Target, a flavin reductase-like domain-containing protein from Oceanospirillales: MQFQFSELTPNERYHLMVQSVLPRPIAWILTVNDDGSHNLAPYSFFAPVCANPPTMVVSIGQKQPGEDKDTFRNLQRDGRCVVHIASVDWLEALNASSATLAKNESEVSMGNVPLLTDSDGGLPHIDGAPVAYYCRLQQVTDLGPAPQHIVFLEIDKLIVAEGVDYVKGGSTRLSAAAINPLARLGGSEYAALGDIISLARPE

Starting nanobody: QVQLQESGGGLVQPGGSLRLSCAASGFTISDAFLRWYRQAPGEEREFVAFINSRGGTTNYADSVKGRFTISRDNGKNTLYLQMNSLKPEDTAVYFCVADISAWRRSWGQGTQVTVSS

Predicted complex (target, then binder):
């Protein structure tokens, strides 16, 4: 079956894209609200971009037509966030954090997600999350009429949970199995990692 | 020590212009992400403008777009805010902020801007 996107509505295009660009990693993003409380929300339009400068990208849509999501408002105002990778064990908390909230309502107080104080004095991060990236807002590019905010995040540090890191051949490595990351599919669906397949790169 | 010092504030008539400066010492602004905030009496601090460490990407609050321009001079270690077409609602103390990293933030002491006839 073939789909010409010029013949589809934006909503039809969206559904085909999220049902076929799979599996998607999830950025579980903590930001600080105006009143000093914290917001936590998931985004699946997310990928690493480059290593120098160390950069990830997240595409953030509108909450309602013409109304920015709290994550973007907080990033634009404050310029800092923590991007977590959630393990499968966090599915219910992460899904709950995707709900539309009233302005300035703290997701932390509503989600019962435990936070750890950062030893360097930055934003807190989720206690027990396998991966936490401390980021500064590097760049925003707007795309389309809504708009979609294409947000580039520069990484300053990475915190991993106990058991994620290990040493092999004198180098620190991170275990995909220990991270056990939650992936986003289309509709109401999520997935865990299946079998991990190893194949040496061609020389 | 890390310090930020604003200057260039003052009294200006509606429709006038001012240029704020923020001189940094104790660190190099070329690696920092820089912002201007403002705070009117009895109000919360409000984001005004952002410039990244590369100097090529800027972002502005809707209330100042097209009127204010943020810029930096890495050679002088100084951040600027050019404010044109000033309105009475732009009256506030203006603060510069540097994020040297995701956990190292430094604030200036602020400079008063007053727009009145």

The site centers on the target's strand from Tyr134 to Val140 and the neighboring strand carrying Glu154, Asp156 and Lys157. Beside these lie a helical stretch from Leu75 to Asp78, followed by Gly79 and Arg80, and a loop around Asp120. Residues are numbered sequentially along each chain, without an antibody numbering scheme.

All structures and changes in binding here come from calculation, not experiment. Every substitution is in the nanobody, and each mutant is built from and compared with the reference, the best design so far.

## Position 101

Ser101, in CDR3, only brushes the target's Arg136 and Asp156. What happens if we change serine 101 to isoleucine?

Prediction: The mutant is far less likely to bind, and the model cannot place it reliably. Those light contacts hardly explain this, though a branched side chain may crowd the loop or alter its shape.

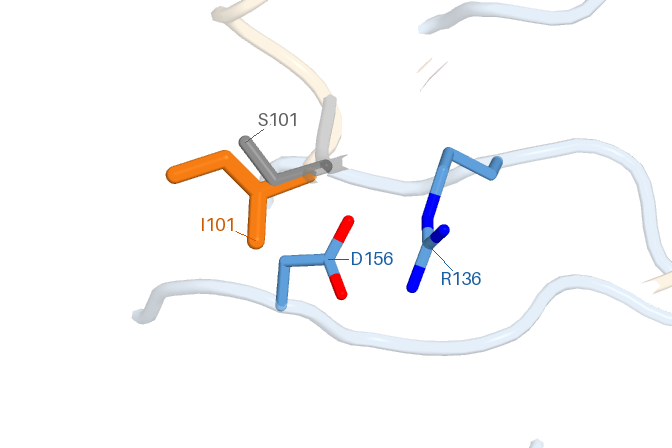
Serine 101 to isoleucine near Arg136 and Asp156, with the old side chain gray, the new one orange and target residues blue. Each close-up shows one of several predicted models, with close polar atoms joined by dashes; the text follows the consensus of the predictions, so the two can differ.

## Positions 33 and 54

Phe33, in CDR1, lies against the target's Arg136, Leu137, Gln138 and Glu154. Arg54, in CDR2, touches the target's Pro53 and forms a salt bridge with Glu154. What follows from phenylalanine 33 to glycine together with arginine 54 to isoleucine?

Prediction: The calculation strongly disfavors the pair and yields no dependable complex. A broad ring and a complementary charge disappear together, and either loss could be responsible.

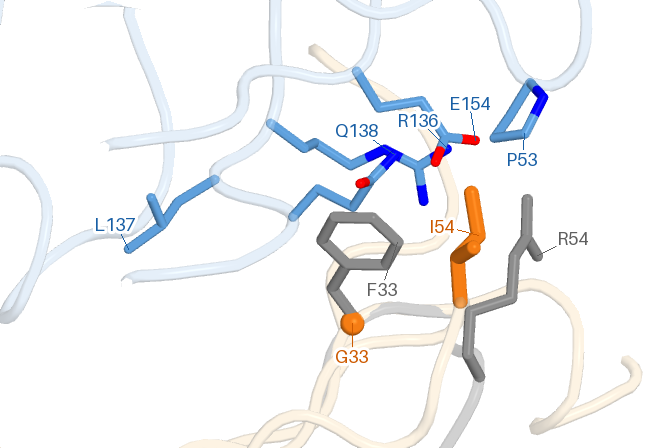
Phenylalanine 33 to glycine and arginine 54 to isoleucine, overlaid on the reference pose near the target's Pro53, Arg136 and Glu154.

## Position 35

Arg35, in CDR1, hydrogen-bonds to the backbone of the target's Leu75 and rests on Gly79. What does arginine 35 to glycine do?

Prediction: Predicted binding is much weaker, with no settled position for the nanobody. Glycine cannot reach the target's backbone, and it probably leaves a gap where the long side chain lay.

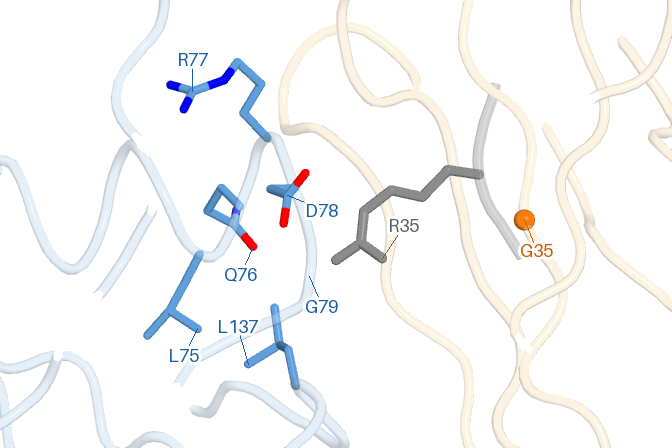
Arginine 35 to glycine, with the target's Leu75 to Gly79 and Leu137.

## Position 33

The ring of Phe33 covers the target's Arg136 to Gln138 and Glu154. How does phenylalanine 33 to isoleucine fare on its own?

Prediction: It is predicted to destabilize the complex greatly, leaving the binding mode uncertain. Isoleucine is also hydrophobic, so the likely requirement is shape: a flat ring can lie across these residues as a shorter, branched group cannot.

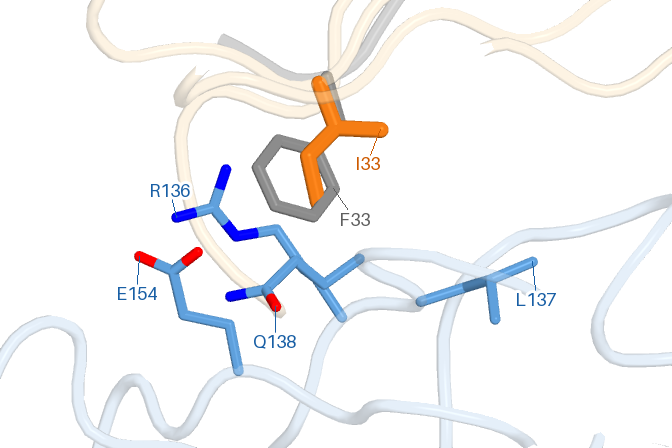
Phenylalanine 33 to isoleucine beside the target's Arg136, Leu137, Gln138 and Glu154.

## Positions 50 and 105

Phe50, in CDR2, leans on the target's Gln138. Arg105, in CDR3, forms a salt bridge with the target's Asp78 and a hydrogen bond to its backbone, while lying against Arg80 despite their like charges. What about phenylalanine 50 to tyrosine with arginine 105 to tryptophan?

Prediction: By the model, binding is far less likely, and no trustworthy arrangement emerges. Tryptophan cannot form the salt bridge, a plausible cause, but the tyrosine may contribute too.

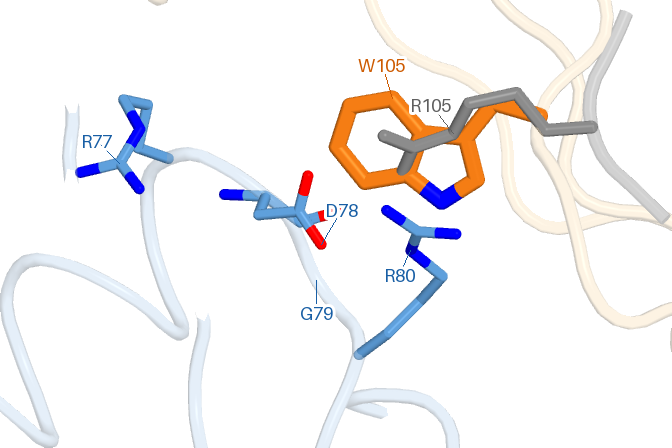
Arginine 105 to tryptophan, overlaid on the reference pose beside the target's Arg77 to Arg80.

## Positions 33 and 103

Phe33 sits over the target's central strand and Glu154, while Trp103, in CDR3, rests against the target's Asp120, Asp156 and Lys157. What comes of phenylalanine 33 to tyrosine plus tryptophan 103 to tyrosine?

Prediction: The pair is predicted to stabilize the complex, and this mutant becomes the reference. Tyr33 still covers Arg136 to Gln138 and adds a hydrogen bond to Glu154, while Tyr103 keeps the tryptophan's partners. Elsewhere, the nanobody's Phe50 eases away from Gln138 and its Ile100 loses a backbone hydrogen bond to Arg136. The bond to Glu154 is an appealing explanation, but neither substitution is tested alone.

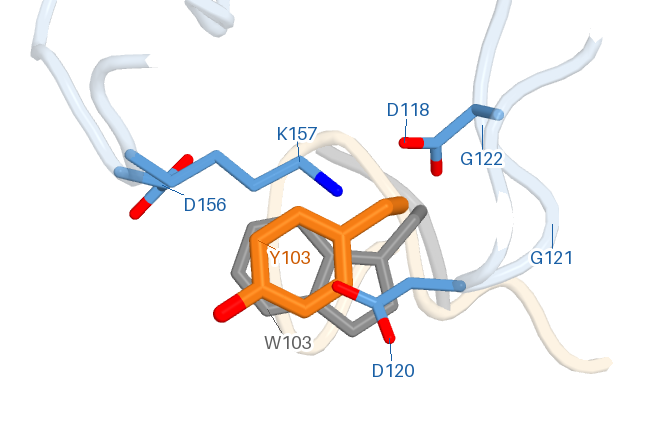
Tryptophan 103 to tyrosine among the target's Asp120, Asp156 and Lys157.

## Position 105

Arg105 still pairs with the target's Asp78, close to the positive Arg80. What if we reverse its charge, with arginine 105 to aspartate?

Prediction: The calculation heavily disfavors this mutant and finds no convincing fit. Aspartate might seem to suit Arg80, but it is short and would face a like charge in Asp78. The arginine's hold on Asp78 apparently outweighs any repulsion from Arg80.

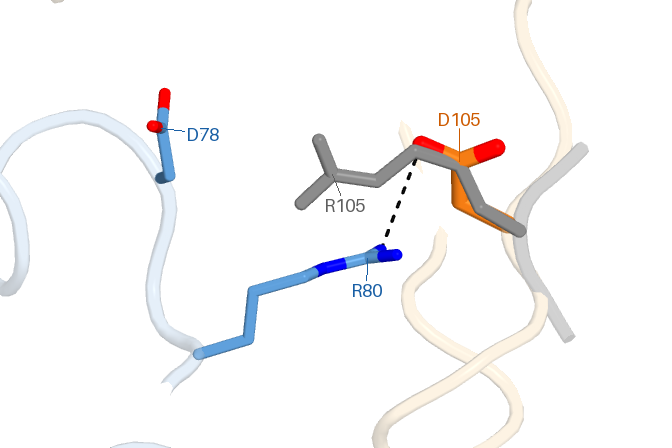
Arginine 105 to aspartate next to the target's Asp78 and Arg80.

## Position 50

In the reference, Phe50 only grazes the target's Leu137 and Gln138. What is the effect of phenylalanine 50 to aspartate?

Prediction: Predicted binding is far weaker, and the nanobody's placement is unresolved. Such slight contacts do not account for this. The ring may support neighboring nanobody side chains, or a charge may be costly to bury here.

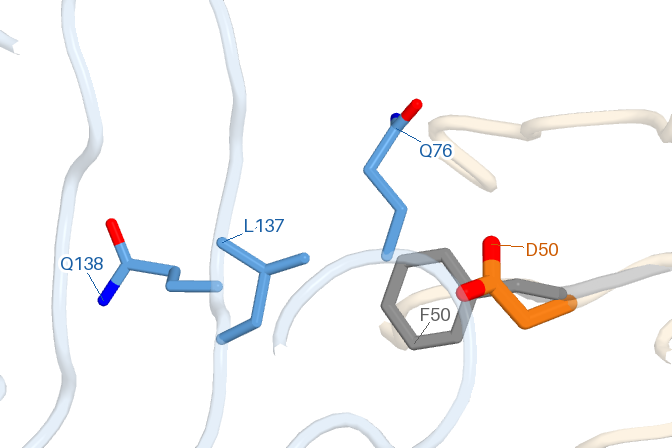
Phenylalanine 50 to aspartate, overlaid on the reference pose near the target's Gln76, Leu137 and Gln138.

## Positions 99 and 103

Asp99, in CDR3, touches the target's Arg80 and makes a backbone hydrogen bond with Arg136. Tyr103 meets the target's Asp120, Asp156 and Lys157. How does the complex respond to aspartate 99 to isoleucine with tyrosine 103 to arginine?

Prediction: The pair is predicted to destabilize it severely, and no reliable structure results. Arginine might look suited to the target's aspartates, but the mutant gives up both a ring and a negative charge near Arg80, and their effects cannot be separated.

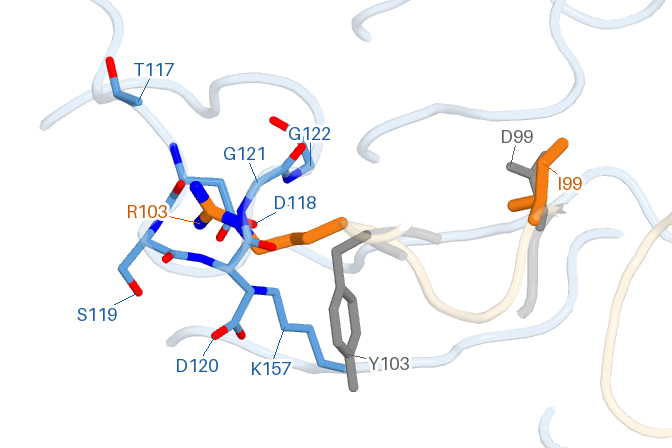
Aspartate 99 to isoleucine and tyrosine 103 to arginine, overlaid on the reference pose near the target's Asp118, Asp120 and Lys157.

## Positions 100 and 105

Ile100, in CDR3, now has only a glancing contact with the target's Arg136, while Arg105 holds Asp78. What do you expect from isoleucine 100 to phenylalanine and arginine 105 to lysine?

Prediction: The mutant is much less likely to bind, by the model, which cannot settle on a complex. Lysine keeps the charge but lacks arginine's flat group of hydrogen-bond donors. That may matter, or the bulkier phenylalanine may disturb the loop.

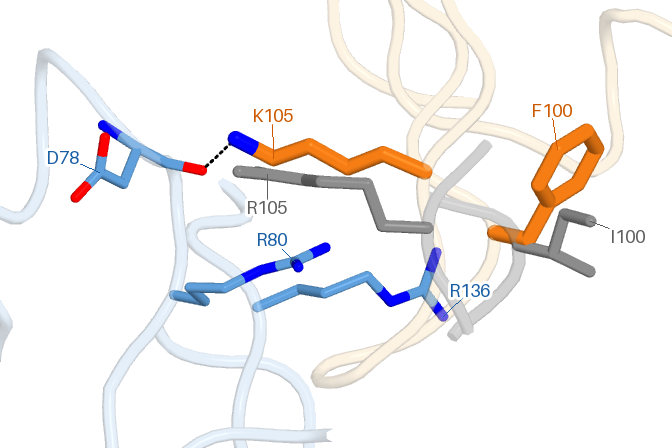
Isoleucine 100 to phenylalanine and arginine 105 to lysine, with the target's Asp78, Arg80 and Arg136.

## Positions 33 and 52

Tyr33 hydrogen-bonds to the target's Glu154, and Asn52, in CDR2, to the backbone of the target's Gln138. Where do tyrosine 33 to phenylalanine and asparagine 52 to serine leave us?

Prediction: Predicted binding is much weaker. Phe33 still covers Arg136 to Gln138 but cannot bond to Glu154, and the shorter Ser52 scarcely reaches Gln138. The nanobody's Asn59 gains contact with the target's Gln76. The lost hydrogen bonds probably explain the decline, in unknown proportions.

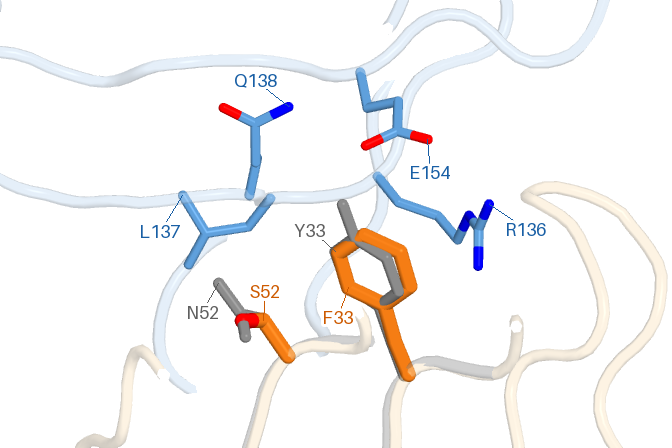
Tyrosine 33 to phenylalanine and asparagine 52 to serine, with the target's Arg136 to Gln138 and Glu154.

## Positions 35 and 103

In this reference Arg35 only skims the target's Leu75 to Gly79 and Leu137, and Tyr103 lies against Asp120, Asp156 and Lys157. What happens with arginine 35 to asparagine and tyrosine 103 to glutamine?

Prediction: The pair is strongly disfavored by the calculation, with no credible docked arrangement. Both amides are smaller than the side chains they replace, so lost reach at 35, lost ring surface at 103, or both could be the cause.

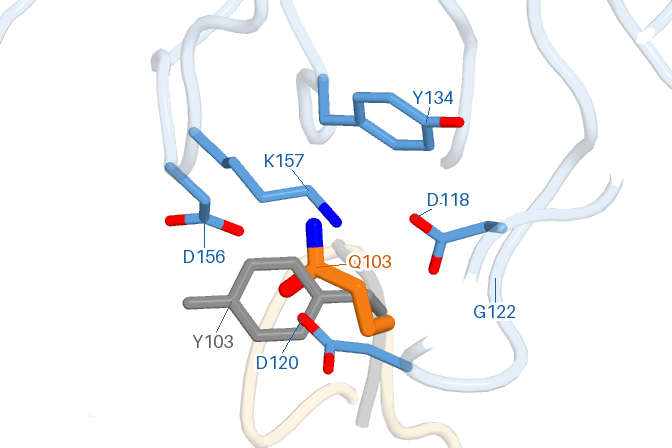
Tyrosine 103 to glutamine near the target's Asp120, Tyr134, Asp156 and Lys157.

## Positions 35 and 50

Arg35 lightly touches the target's helical stretch, and Phe50 lightly touches Leu137 and Gln138. What is the result of arginine 35 to lysine with phenylalanine 50 to tyrosine?

Prediction: Predicted binding is weaker. Yet Lys35 hydrogen-bonds to the backbone of Asp78, Tyr50 rests on Leu137 and bonds to the backbone there and at Gln138, and the nanobody's Tyr37 gains contact with the target's Arg77. The contacts do not explain the outcome, a reminder that added hydrogen bonds need not improve a design.

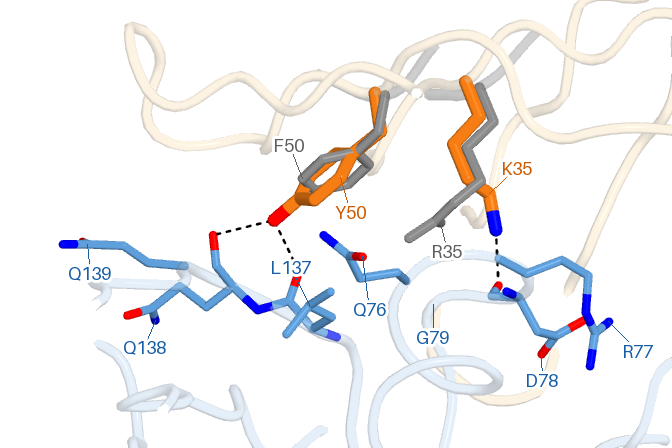
Arginine 35 to lysine and phenylalanine 50 to tyrosine, with the target's Asp78, Leu137 and Gln138.

## Positions 33 and 103

Tyr33 covers the target's central strand and bonds to Glu154, while Tyr103 sits by Asp120, Asp156 and Lys157. What about tyrosine 33 to arginine with tyrosine 103 to phenylalanine?

Prediction: The model finds binding far less likely and offers no firm placement. Arginine could in principle pair with Glu154, but it replaces a ring with a positive charge beside the target's Arg136. That makes it the likelier culprit, although this pair alone cannot show it.

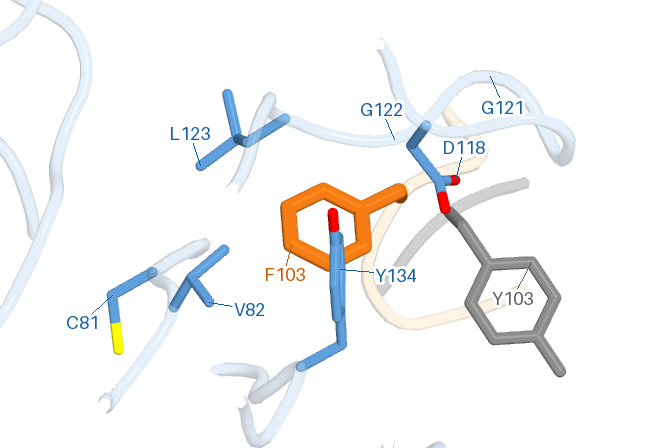
Tyrosine 103 to phenylalanine, overlaid on the reference pose near the target's Asp118, Gly122, Leu123 and Tyr134.

## Position 57

Thr57, in CDR2, rests against the target's Gln139. What does threonine 57 to tyrosine do?

Prediction: It is predicted to stabilize the complex greatly, and the mutant becomes the reference, carrying tyrosines at 33, 57 and 103. Tyr57 keeps the contact with Gln139 and extends to Val140. The larger ring probably helps by covering more of the strand, including hydrophobic surface beyond the threonine's reach.

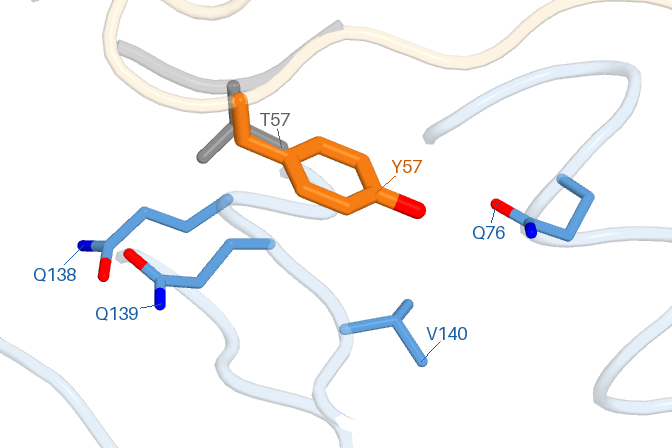
Threonine 57 to tyrosine beside the target's Gln138, Gln139 and Val140.

## Position 105

Arg105 retains its salt bridge and backbone hydrogen bond with the target's Asp78, alongside Arg80. How does arginine 105 to proline fare?

Prediction: Predicted binding is far weaker. Pro105 touches Arg80 but loses both links to Asp78. The nanobody's Ser101 and Tyr103 lose contact with the target's Asp156, and its Asp31 loses a backbone hydrogen bond to Arg136, although Asp99 gains contact there. This suggests that the arginine helps seat the whole loop, and proline's rigid backbone may add to the disturbance.

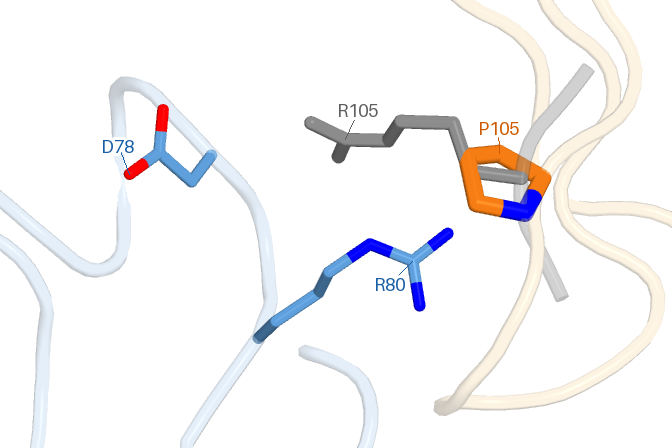
Arginine 105 to proline near the target's Asp78 and Arg80.

## Positions 52 and 103

Asn52 bonds to the backbone of the target's Gln138, and Tyr103 touches Asp120, Asp156 and Lys157. What follows from asparagine 52 to aspartate with tyrosine 103 to phenylalanine?

Prediction: The calculation strongly disfavors the pair. The nanobody shifts, and Asp52 keeps no steady contact. Phe103 trades Asp156 for the target's Gly122, Tyr134 and a backbone hydrogen bond with Arg80. Tyr33 and Arg35 find new hydrogen bonds along the central strand, but the nanobody's Tyr37 and Phe47 let go of Arg77. Aspartate lacks asparagine's hydrogen-bond donor, which may be what unseats the interface.

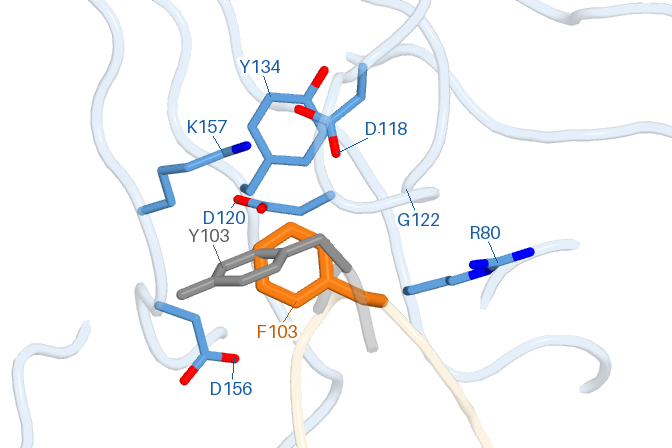
Tyrosine 103 to phenylalanine in the double mutant, with the target's Arg80, Asp120, Gly122, Tyr134 and Lys157.

## Position 103

Tyr103 lies against the target's Asp120, Asp156 and Lys157. What does tyrosine 103 to phenylalanine do by itself?

Prediction: Predicted binding is essentially unchanged, and the reference stays. Phe103 keeps the same partners, so the hydroxyl seems dispensable. This points to aspartate 52 as the main problem in the previous mutant and, less directly, to arginine 33 in the earlier pairing with Phe103.

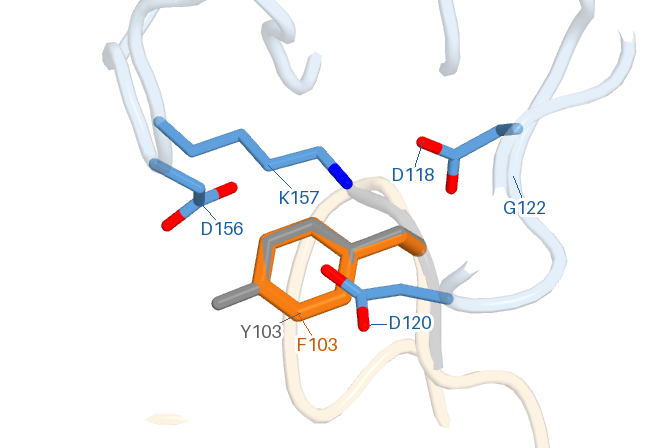
Tyrosine 103 to phenylalanine alone, among the target's Asp120, Asp156 and Lys157.

## The resulting design

The best design overall carries phenylalanine 33 to tyrosine, threonine 57 to tyrosine and tryptophan 103 to tyrosine. Its predicted binding is much stronger than that of the starting nanobody, and its interface is modelled with confidence.

Final nanobody: QVQLQESGGGLVQPGGSLRLSCAASGFTISDAYLRWYRQAPGEEREFVAFINSRGGYTNYADSVKGRFTISRDNGKNTLYLQMNSLKPEDTAVYFCVADISAYRRSWGQGTQVTVSS

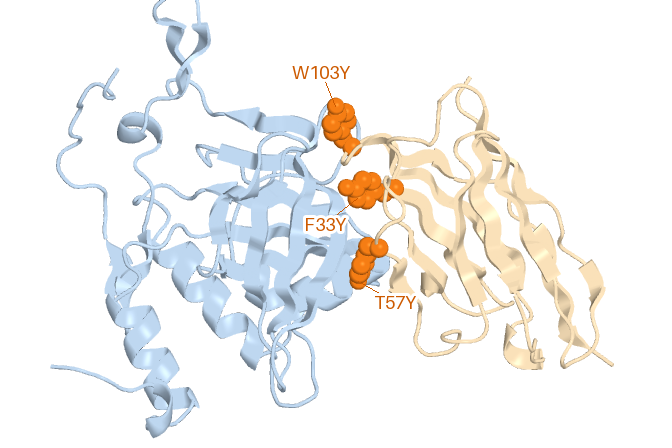
The whole final complex, with the target pale blue, the nanobody pale orange and the side chains that differ from the start as orange spheres.

## What this target wants

The predictions favor aromatic rings along the target's strands. Tyrosine at 33 covers Arg136 to Gln138 and bonds to Glu154, and tyrosine at 57, the clearest single gain, covers Gln139 and Val140. At 103, tyrosine or phenylalanine serves against Asp120, Asp156 and Lys157.

They also favor keeping the polar anchors: the nanobody's Arg105 and Arg35 toward the target's Asp78, and Asn52 toward the backbone of Gln138. Around these, the nanobody's Asp31 and Asp99 make backbone hydrogen bonds with Arg136, Ala102 makes one with Asp156, and framework residues Tyr37 and Phe47 meet Arg77, though their individual contributions are untested.

The calculation disfavors losing the ring at 33, removing the side chain at 35, placing aspartate at 50, 105 and probably 52, and placing proline at 105 or isoleucine at 101. Even lightly touching residues such as Phe50 and Ser101 are predicted to matter, so a sparse set of contacts does not mark a position as free to change.